Q: The target is a 4'-phosphopantetheinyl transferase domain-containing protein.

Target sequence: MPVVFNINIDDDTTLSVWKIEETEAQLMAGLQLKQHELDFISSLNNGKRLLHWLSTRVLLRTMLNTSEYIDCQMDEHGKPYLPNSDYHISFSHSYDYAAVMIGKAKKVGVDIELIKHKIKSIKHKFLSDAELAQKQIGDNINGLYVCWCAKEAIYKWNGRKGLEFKQDIHIKPFKLKDDGILTAVVDLPEGPRELDVRYFKTDDGYMLGYVVA

Starting minibinder: GLAYVLRKVAEFKANGGTLKHRRAARRAIKAMLRELRAAPDANSPETQALIQFLVDLYDAVDDAPGESRRPPEKSGISSIDYLLQRDDREQQQQ

Structure prediction before any mutation:
């Protein structure tokens, strides 16, 4: 199973990115699923959604390095969690990739997206005029995807529905690289928070963003 | 002030939890929180109690049932692809 990218961010935090080459049958063989999970899977019956669901769970099992049943649930905000564990988890999937991030001491968020030119048509929906005035963002498809992945990773890190990309997440000026870091100021009800987001462009045209804090 | 915040929360509740009204309530609460934290008496027990009330009120608004703009879990598409699909439909209807 080809792990494309694996990083131990700190002693308690790991990110793994997997290019999906397995069949549904191969992925199913790597899991212990209870009836409610089998019922959910049978309701999916569309190929990519099932592949992504299975791939994230197989990757999670590999990262936790366990033969025990992993009780992975979704909360009311759509965030995955492990009710019998102190781990924070974050999933992302896009086309050929699945990404899983786990953290024990800190919250985590990850997003991976296939880069598409169509993002230009929606840039004003998630970026302010001030952010778009930065040339590495407003005039650059990769910059637009860095910002989207950063804001989505922050959204997942936060874990609640109320965080609005345009109004609540403010990306500070940064130098656009294929592998880089940016800082955002996040306007939370608890007060403003600065977060660093690491991002990475794959050779085959995906953008990854992740945060641990 | 507080009367404005409570009116926006009441409008949200009265309108069945629409995205528009939820956003308005959230913004009103956060704006007041910023003002209270910047005030000279921010550390007073009275101001801290009001800050805590507003944080709890924000959580209640955020957790309340209503419309969602994120894709259904079973759909299998990412949030950006969902947003791109909605944008295409909106442009075709013009």
């Amino acid at each position: 199973m080809p792990v494309v990218f694996n990083i131990n961010i700190d002693d308690d935090t790991t990110l793994s990115v997997w290019k999906i080459e397995e069949t549904e049958a191969q992925l199913m063989a790597g899991l212990q699923l209870k009836q409610h999970e089998l019922d959910f899977i049978s309701s999916l019956n569309n190929g990519k959604r099932l592949l992504h669901w299975l791939s994230t769970r197989v990757l999670l099992r590999t990262m936790l390095n366990t033969s025990e049943y992993i009780d992975c649930q979704m909360d009311e905000h759509g965030k995955p969690y492990l009710p019998n564990s102190d781990y924070h988890i974050s999933f992302s999937h896009s086309y050929d990739y699945a990404a899983v991030m786990i953290g024990k001491a800190k919250k985590v968020g990850v997003d991976i997206e296939l880069i598409k030119h169509k993002i230009k048509s929606i840039k004003h929906k998630f970026l302010s005029d001030a952010e778009l005035a930065q040339k590495q963002i407003g005039d650059n498809i990769n910059g637009l995807y860095v910002c989207w992945c950063a804001k989505e990773a922050i959204y997942k890190w936060n874990g609640r529905k109320g965080l609005e990309f345009k109004q609540d997440i403010h990306i500070k000026p940064f130098k656009l690289k294929d592998d880089g870091i940016l800082t955002a100021v996040v306007d939370l009800p608890e007060g403003p928070r600065e977060l660093d987001v690491r991002y990475f462009k794959t050779d085959d045209g995906y953008m990854l963003g992740y945060v641990v804090a | 002030g507080l009367a404005y915040v409570l009116r926006k929360v009441a409008e949200f509740k009265a309108n069945g939890g629409t995205l528009k009204h939820r956003r308005a309530a959230r913004r009103a609460i956060k704006a007041m929180l910023r003002e209270l934290r910047a005030a000279p008496d921010a550390n007073s027990p009275e101001t801290q109690a009001l800050i805590q009330f507003l944080v709890d009120l924000y959580d209640a608004v955020d957790d309340a049932p209503g419309e969602s703009r994120r894709p259904p879990e079973k759909s299998g598409i990412s949030s950006i692809d969902y947003l791109l699909q909605r944008d295409d439909r909106e442009q075709q209807q013009q």

A: All structures and binding effects here are model predictions, so experiments might show something different.

Q: In the first step, what does D59N+G76N do to affinity for the target?

A: It leaves predicted affinity alone, so the start remains the working design. In binder helix 3, Asn59 trades a salt bridge to target Arg160 for a hydrogen bond and packing. In the binder's loop, Asn76 rests against target Asn46, Lys48 and Arg49, whereas glycine only skims the surface.

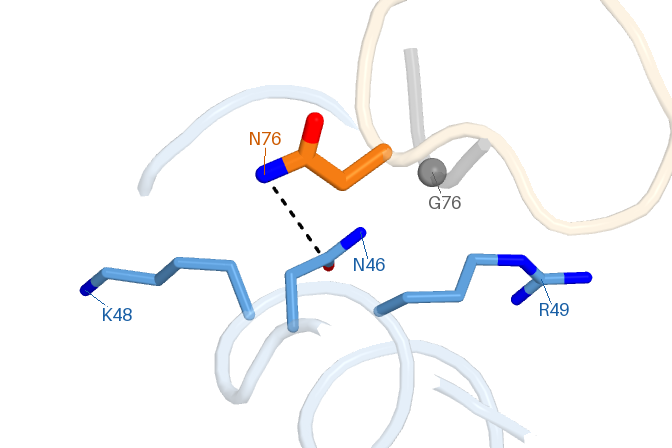
G76N is shown with target Asn46, Lys48 and Arg49, with the old residue gray, the new orange and target residues blue. These views use one predicted model apiece and draw its polar contacts as dashes; some don't hold up in repeat predictions, and the text doesn't count them.

Q: Might the R70H variant be expected to bind more poorly?

A: Yes, poorer binding is expected, and the edit is dropped. The binder's loop residue Arg70 forms a salt bridge with target Glu152 and lies against Tyr155. Histidine cannot be placed reliably, but being shorter and mostly neutral, it probably loses that charge pairing.

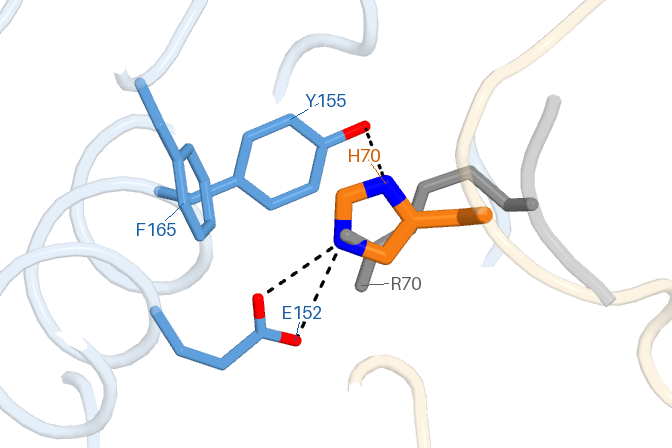
R70H is shown with target Glu152, Tyr155 and Phe165.

Q: Would L33Y+D63P count as affinity-maturing?

A: No, it erodes predicted affinity severely and is set aside. Leu33 in binder helix 2 touches target Pro189, while Asp63 in helix 3 bonds with target His77 and Arg160. The variant's arrangement is uncertain. Tyrosine may crowd the site, or proline may disturb the helix while removing a salt bridge.

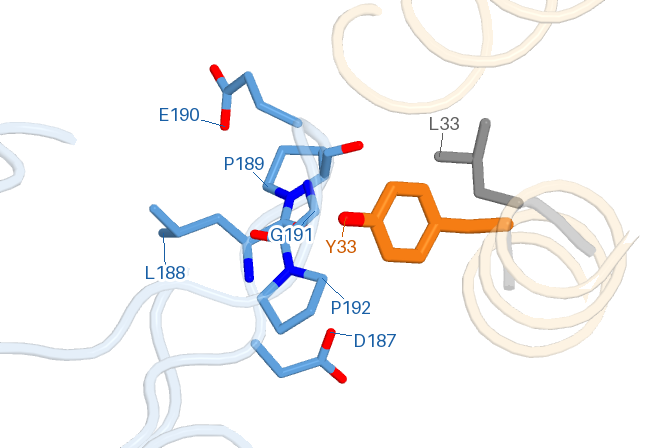
L33Y, overlaid on the earlier design's pose, is shown with target Asp187 through Pro192.

Q: What does Y58L do to binding?

A: Nothing notable; predicted binding holds steady, and Tyr58 stays in binder helix 3. Leucine meets target Pro189 as tyrosine does, suggesting that a ring is optional here. Nearby, binder Arg26 gains a salt bridge, while binder Arg34 and Asp62 lose theirs.

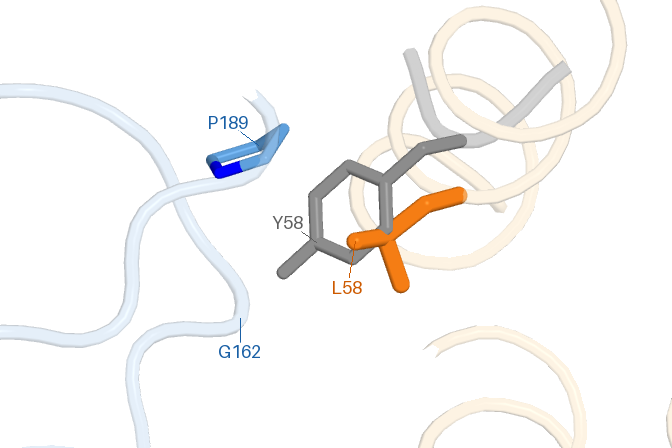
Y58L is shown with target Gly162 and Pro189.

Q: Does K30S strengthen or weaken the complex?

A: It weakens the modelled complex, so lysine stays. From binder helix 2, Lys30 forms a salt bridge with target Asp168. Where serine would sit is unclear, but it lacks the reach and charge that this acidic patch seems to prefer.

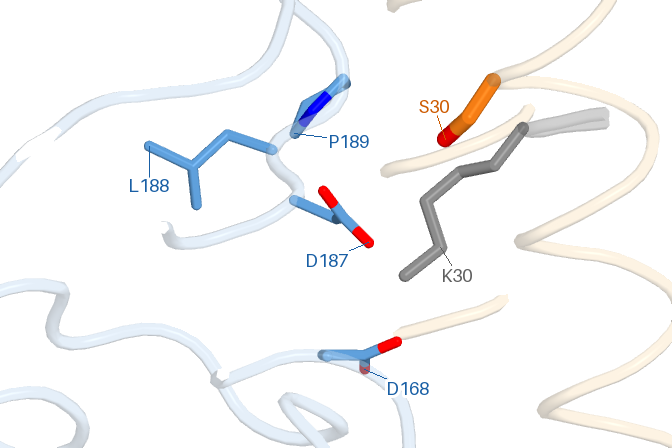
K30S is shown with target Asp168, Asp187, Leu188 and Pro189.

Q: Does Y58F+D59Y hold the target more firmly than the working design does?

A: Yes, more firmly in the prediction, and both edits join the working design. Binder Phe58 keeps the contact with target Pro189. Binder Tyr59 gives up the salt bridge to target Arg160, instead lying against Arg160, Pro189 and Glu190 and hydrogen bonding to Glu190. That broader coverage plausibly helps, though this step does not separate the edits.

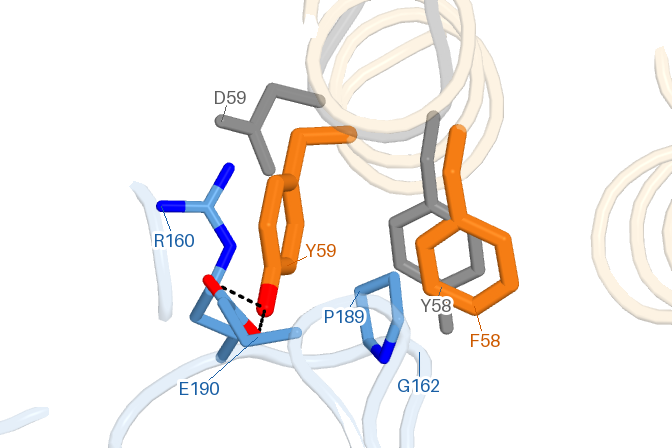
Y58F+D59Y is shown with target Arg160, Gly162, Pro189 and Glu190.

Q: What does R37V do to affinity?

A: It sharply reduces predicted affinity and is discarded. Arg37 in binder helix 2 donates a hydrogen bond to the backbone of target Pro189. Valine's placement is unresolved, but its short, nonpolar side chain cannot make that bond, which may explain the loss.

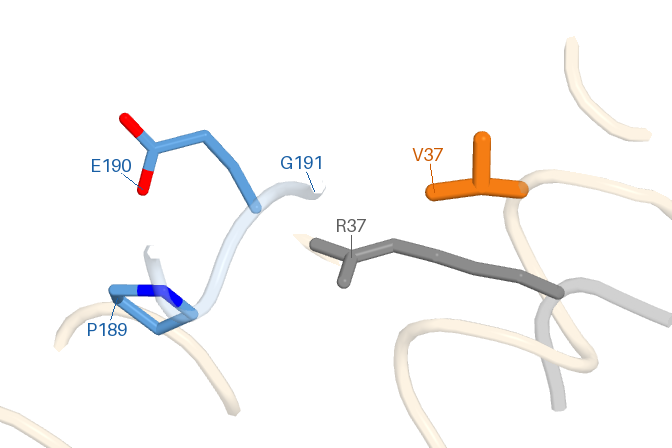
R37V is shown with target Pro189, Glu190 and Gly191.

Q: Might R37P be expected to bind more poorly?

A: Yes, poorer binding is expected, so arginine remains. Binder Pro37 makes no lasting contact in place of the bond to target Pro189. Binder Lys30 and Val55 also slip away from target Asp187 and Pro189, although binder Arg22 picks up Gly162 and Glu164. The contacts do not explain why proline costs less than valine.

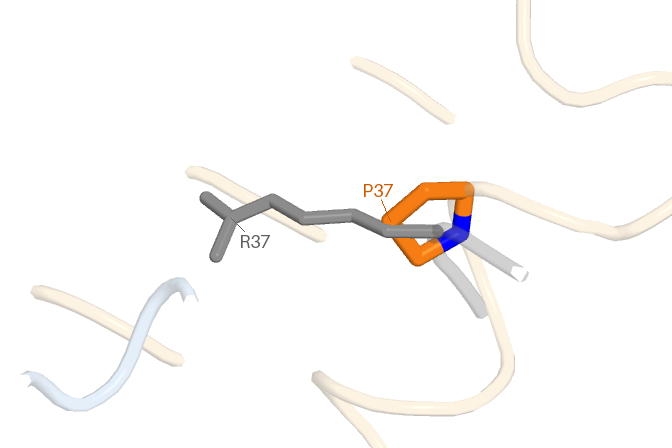
R37P is shown with the old binder overlaid on the new pose.

Q: Would D87N be considered an affinity-maturing edit?

A: Yes, it matures predicted affinity and is carried forward. In binder helix 4, Asp87 hydrogen bonds to target Ser121, touches Ile122 and forms a salt bridge with Lys125. Asparagine keeps the Ser121 and Ile122 contacts, rests against Lys125 and adds a bond to the Ser121 backbone. Its amide can donate a hydrogen bond, which may outweigh the lost charge.

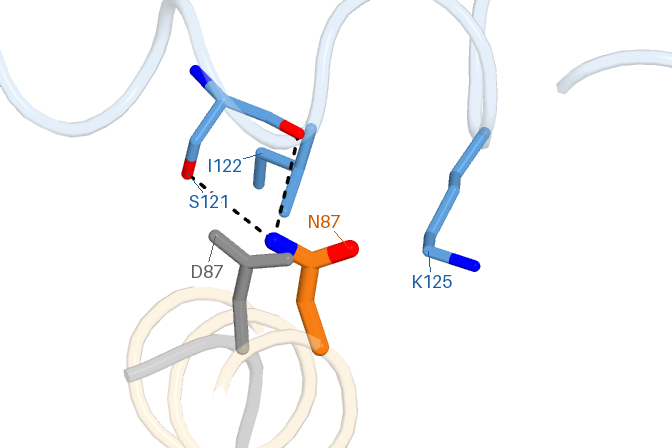
D87N is shown with target Ser121, Ile122 and Lys125.

Q: What does S79Y do to binding?

A: It strengthens predicted binding and enters the working design. Ser79 in binder helix 4 only grazes target Trp148 and Glu152, whereas tyrosine settles against Trp148 and Phe165. The ring probably covers aromatic surface that serine cannot reach. Binder Arg69 also gains a salt bridge with target Glu164.

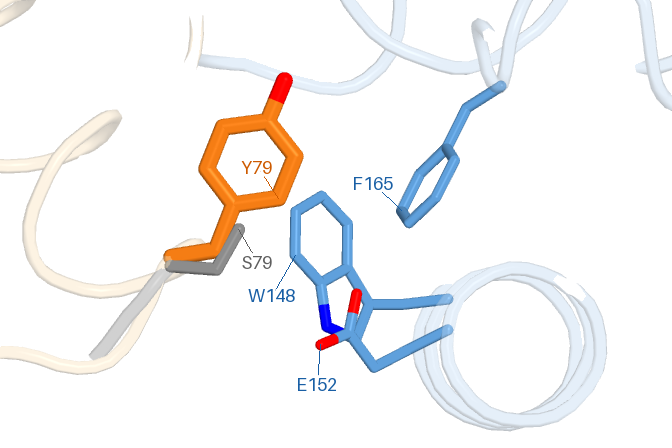
S79Y is shown with target Trp148, Glu152 and Phe165.

Q: Does R69K strengthen or weaken the complex?

A: It does neither in the model, and the binder's loop keeps Arg69. Lysine loses the salt bridge to target Glu164, merely brushing that residue and Lys125, so the bridge seems to contribute little.

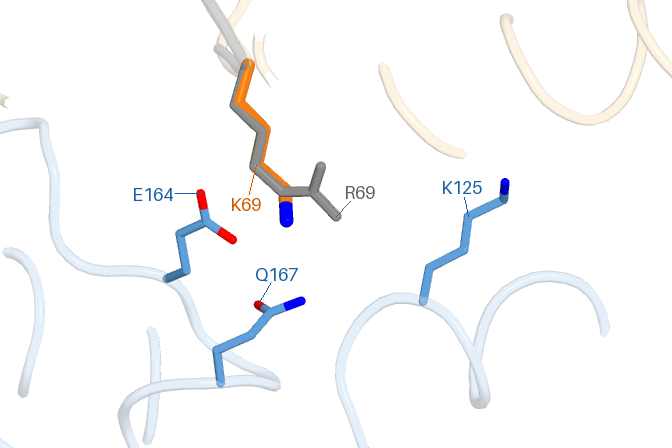
R69K is shown with target Lys125, Glu164 and Gln167.

Q: Does S78T leave the target bound more firmly than the working design does?

A: No, just as firmly by prediction, so serine stays. The binder's loop residue Ser78 has no persistent contact at this stage, and threonine only skims target His93 and Glu113.

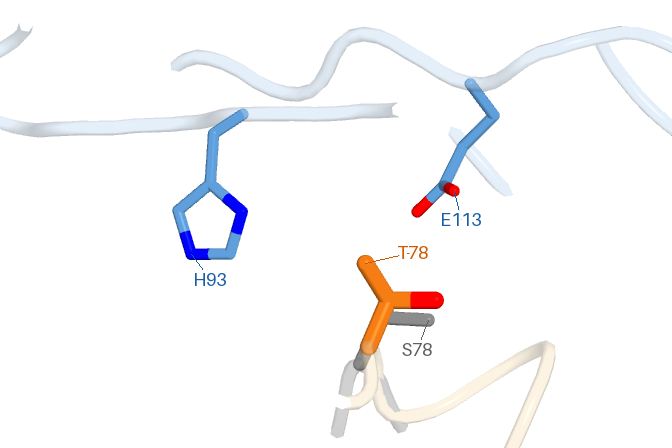
S78T is shown with target His93 and Glu113.

Q: What does R37Y do to affinity?

A: It leaves computed affinity about the same and is not adopted. Like arginine, binder Tyr37 hydrogen bonds to the backbone of target Pro189 and leans on Glu190, though it lacks the bond to the Glu190 backbone. Together with valine and proline, this suggests that reach and a hydrogen bond donor matter more here than charge.

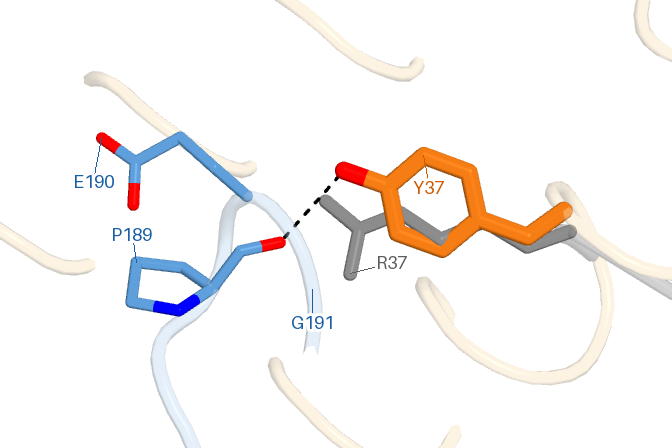
R37Y is shown with target Pro189, Glu190 and Gly191.

Q: Might E90H be expected to bind more poorly?

A: No, similar binding is expected, and Glu90 stays in binder helix 4. Its salt bridge with target Lys125 appears dispensable, since histidine finds no stable partner. Meanwhile, binder Arg69 shifts from target Glu164 to the Lys125 backbone, which might compensate.

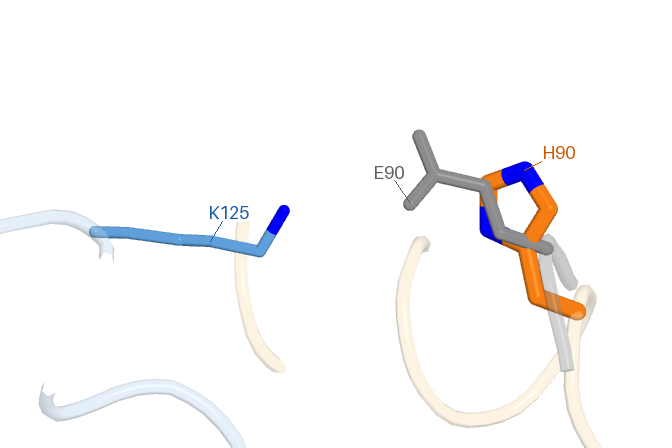
E90H is shown with target Lys125.

Q: Would L83M count as affinity-maturing?

A: No, predicted affinity stays flat, and leucine is retained. Leu83 in binder helix 4 sits against target Ile122 and Trp148. Methionine keeps Trp148 and exchanges Ile122 for Lys125, apparently an even trade.

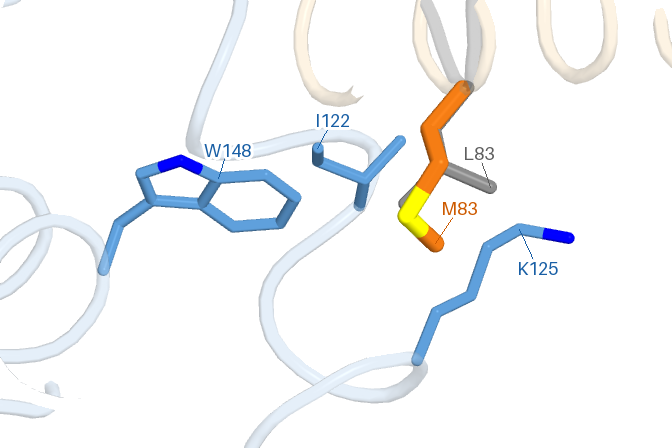
L83M is shown with target Ile122, Lys125 and Trp148.

Q: What does K30N+Y59T do to binding?

A: It weakens predicted binding, so neither edit is kept. Binder Lys30 forms salt bridges with target Asp168 and Asp187, while asparagine holds on to neither. Binder Tyr59 covers target Arg160, Pro189 and Glu190, while threonine hardly reaches Arg160. Either loss, or both, could be responsible.

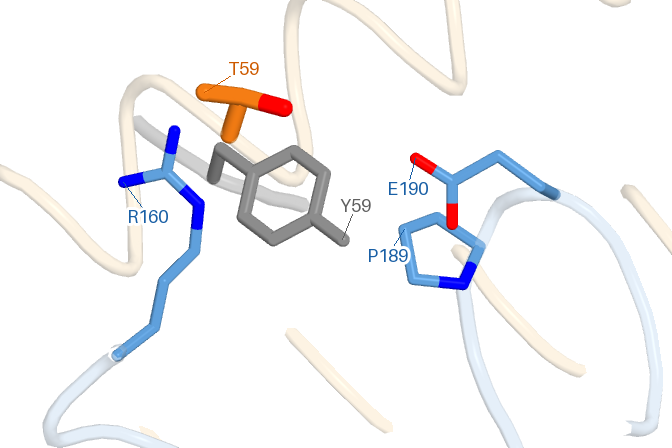
Y59T is shown with target Arg160, Pro189 and Glu190.

Q: Does R70H+I80L strengthen or weaken the complex?

A: It greatly weakens the modelled complex and is rejected. Binder His70 still touches target Tyr155 but loses the hydrogen bond to it and the salt bridge to Glu152. In binder helix 4, Leu80 keeps isoleucine's contacts with target Ile119, Tyr145 and Trp148 and adds Glu113. R70H alone hurts the starting design, so it probably contributes; the share of I80L is unknown.

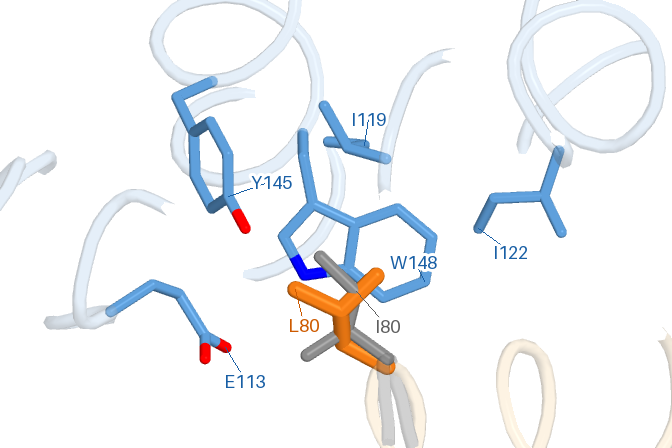
I80L is shown with target Glu113, Ile119, Ile122, Tyr145 and Trp148.

Q: Which design comes out best overall?

A: The working design carrying Y58F+D59Y+S79Y+D87N, which is predicted to bind far better than the start and has a confidently modelled interface.

Its sequence: GLAYVLRKVAEFKANGGTLKHRRAARRAIKAMLRELRAAPDANSPETQALIQFLVDLFYAVDDAPGESRRPPEKSGISYIDYLLQRNDREQQQQ

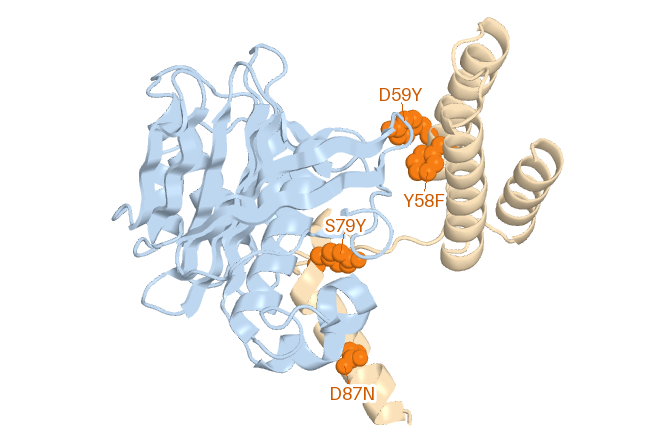
The whole complex is shown with the target pale blue, the binder pale orange and the side chains that differ from the start as orange spheres.

Q: What does this target want from a binder?

A: On binder helix 4, the predictions favor an aromatic side chain at 79 against target Trp148 and Phe165, and a neutral amide at 87 beside target Ser121. Between them, nonpolar binder residues at 80, 83 and 84 cover the patch around target Ile119, Ile122 and Trp148.

Around the target's Pro189 loop, they favor a long hydrogen bond donor at binder position 37, a hydrophobic residue at 58 and, at least alongside Phe58, tyrosine at 59. They also favor long, positive side chains at binder positions 30 and 70, the former facing target Asp168 and Asp187 and the latter Glu152.

The predictions argue against short neutral residues at binder position 30, valine or proline at 37, histidine at 70 and the L33Y+D63P pair. Binder positions 69, 78, 83 and 90 tolerate the edits tried, so a contact seen in a model is not always one the interface depends on.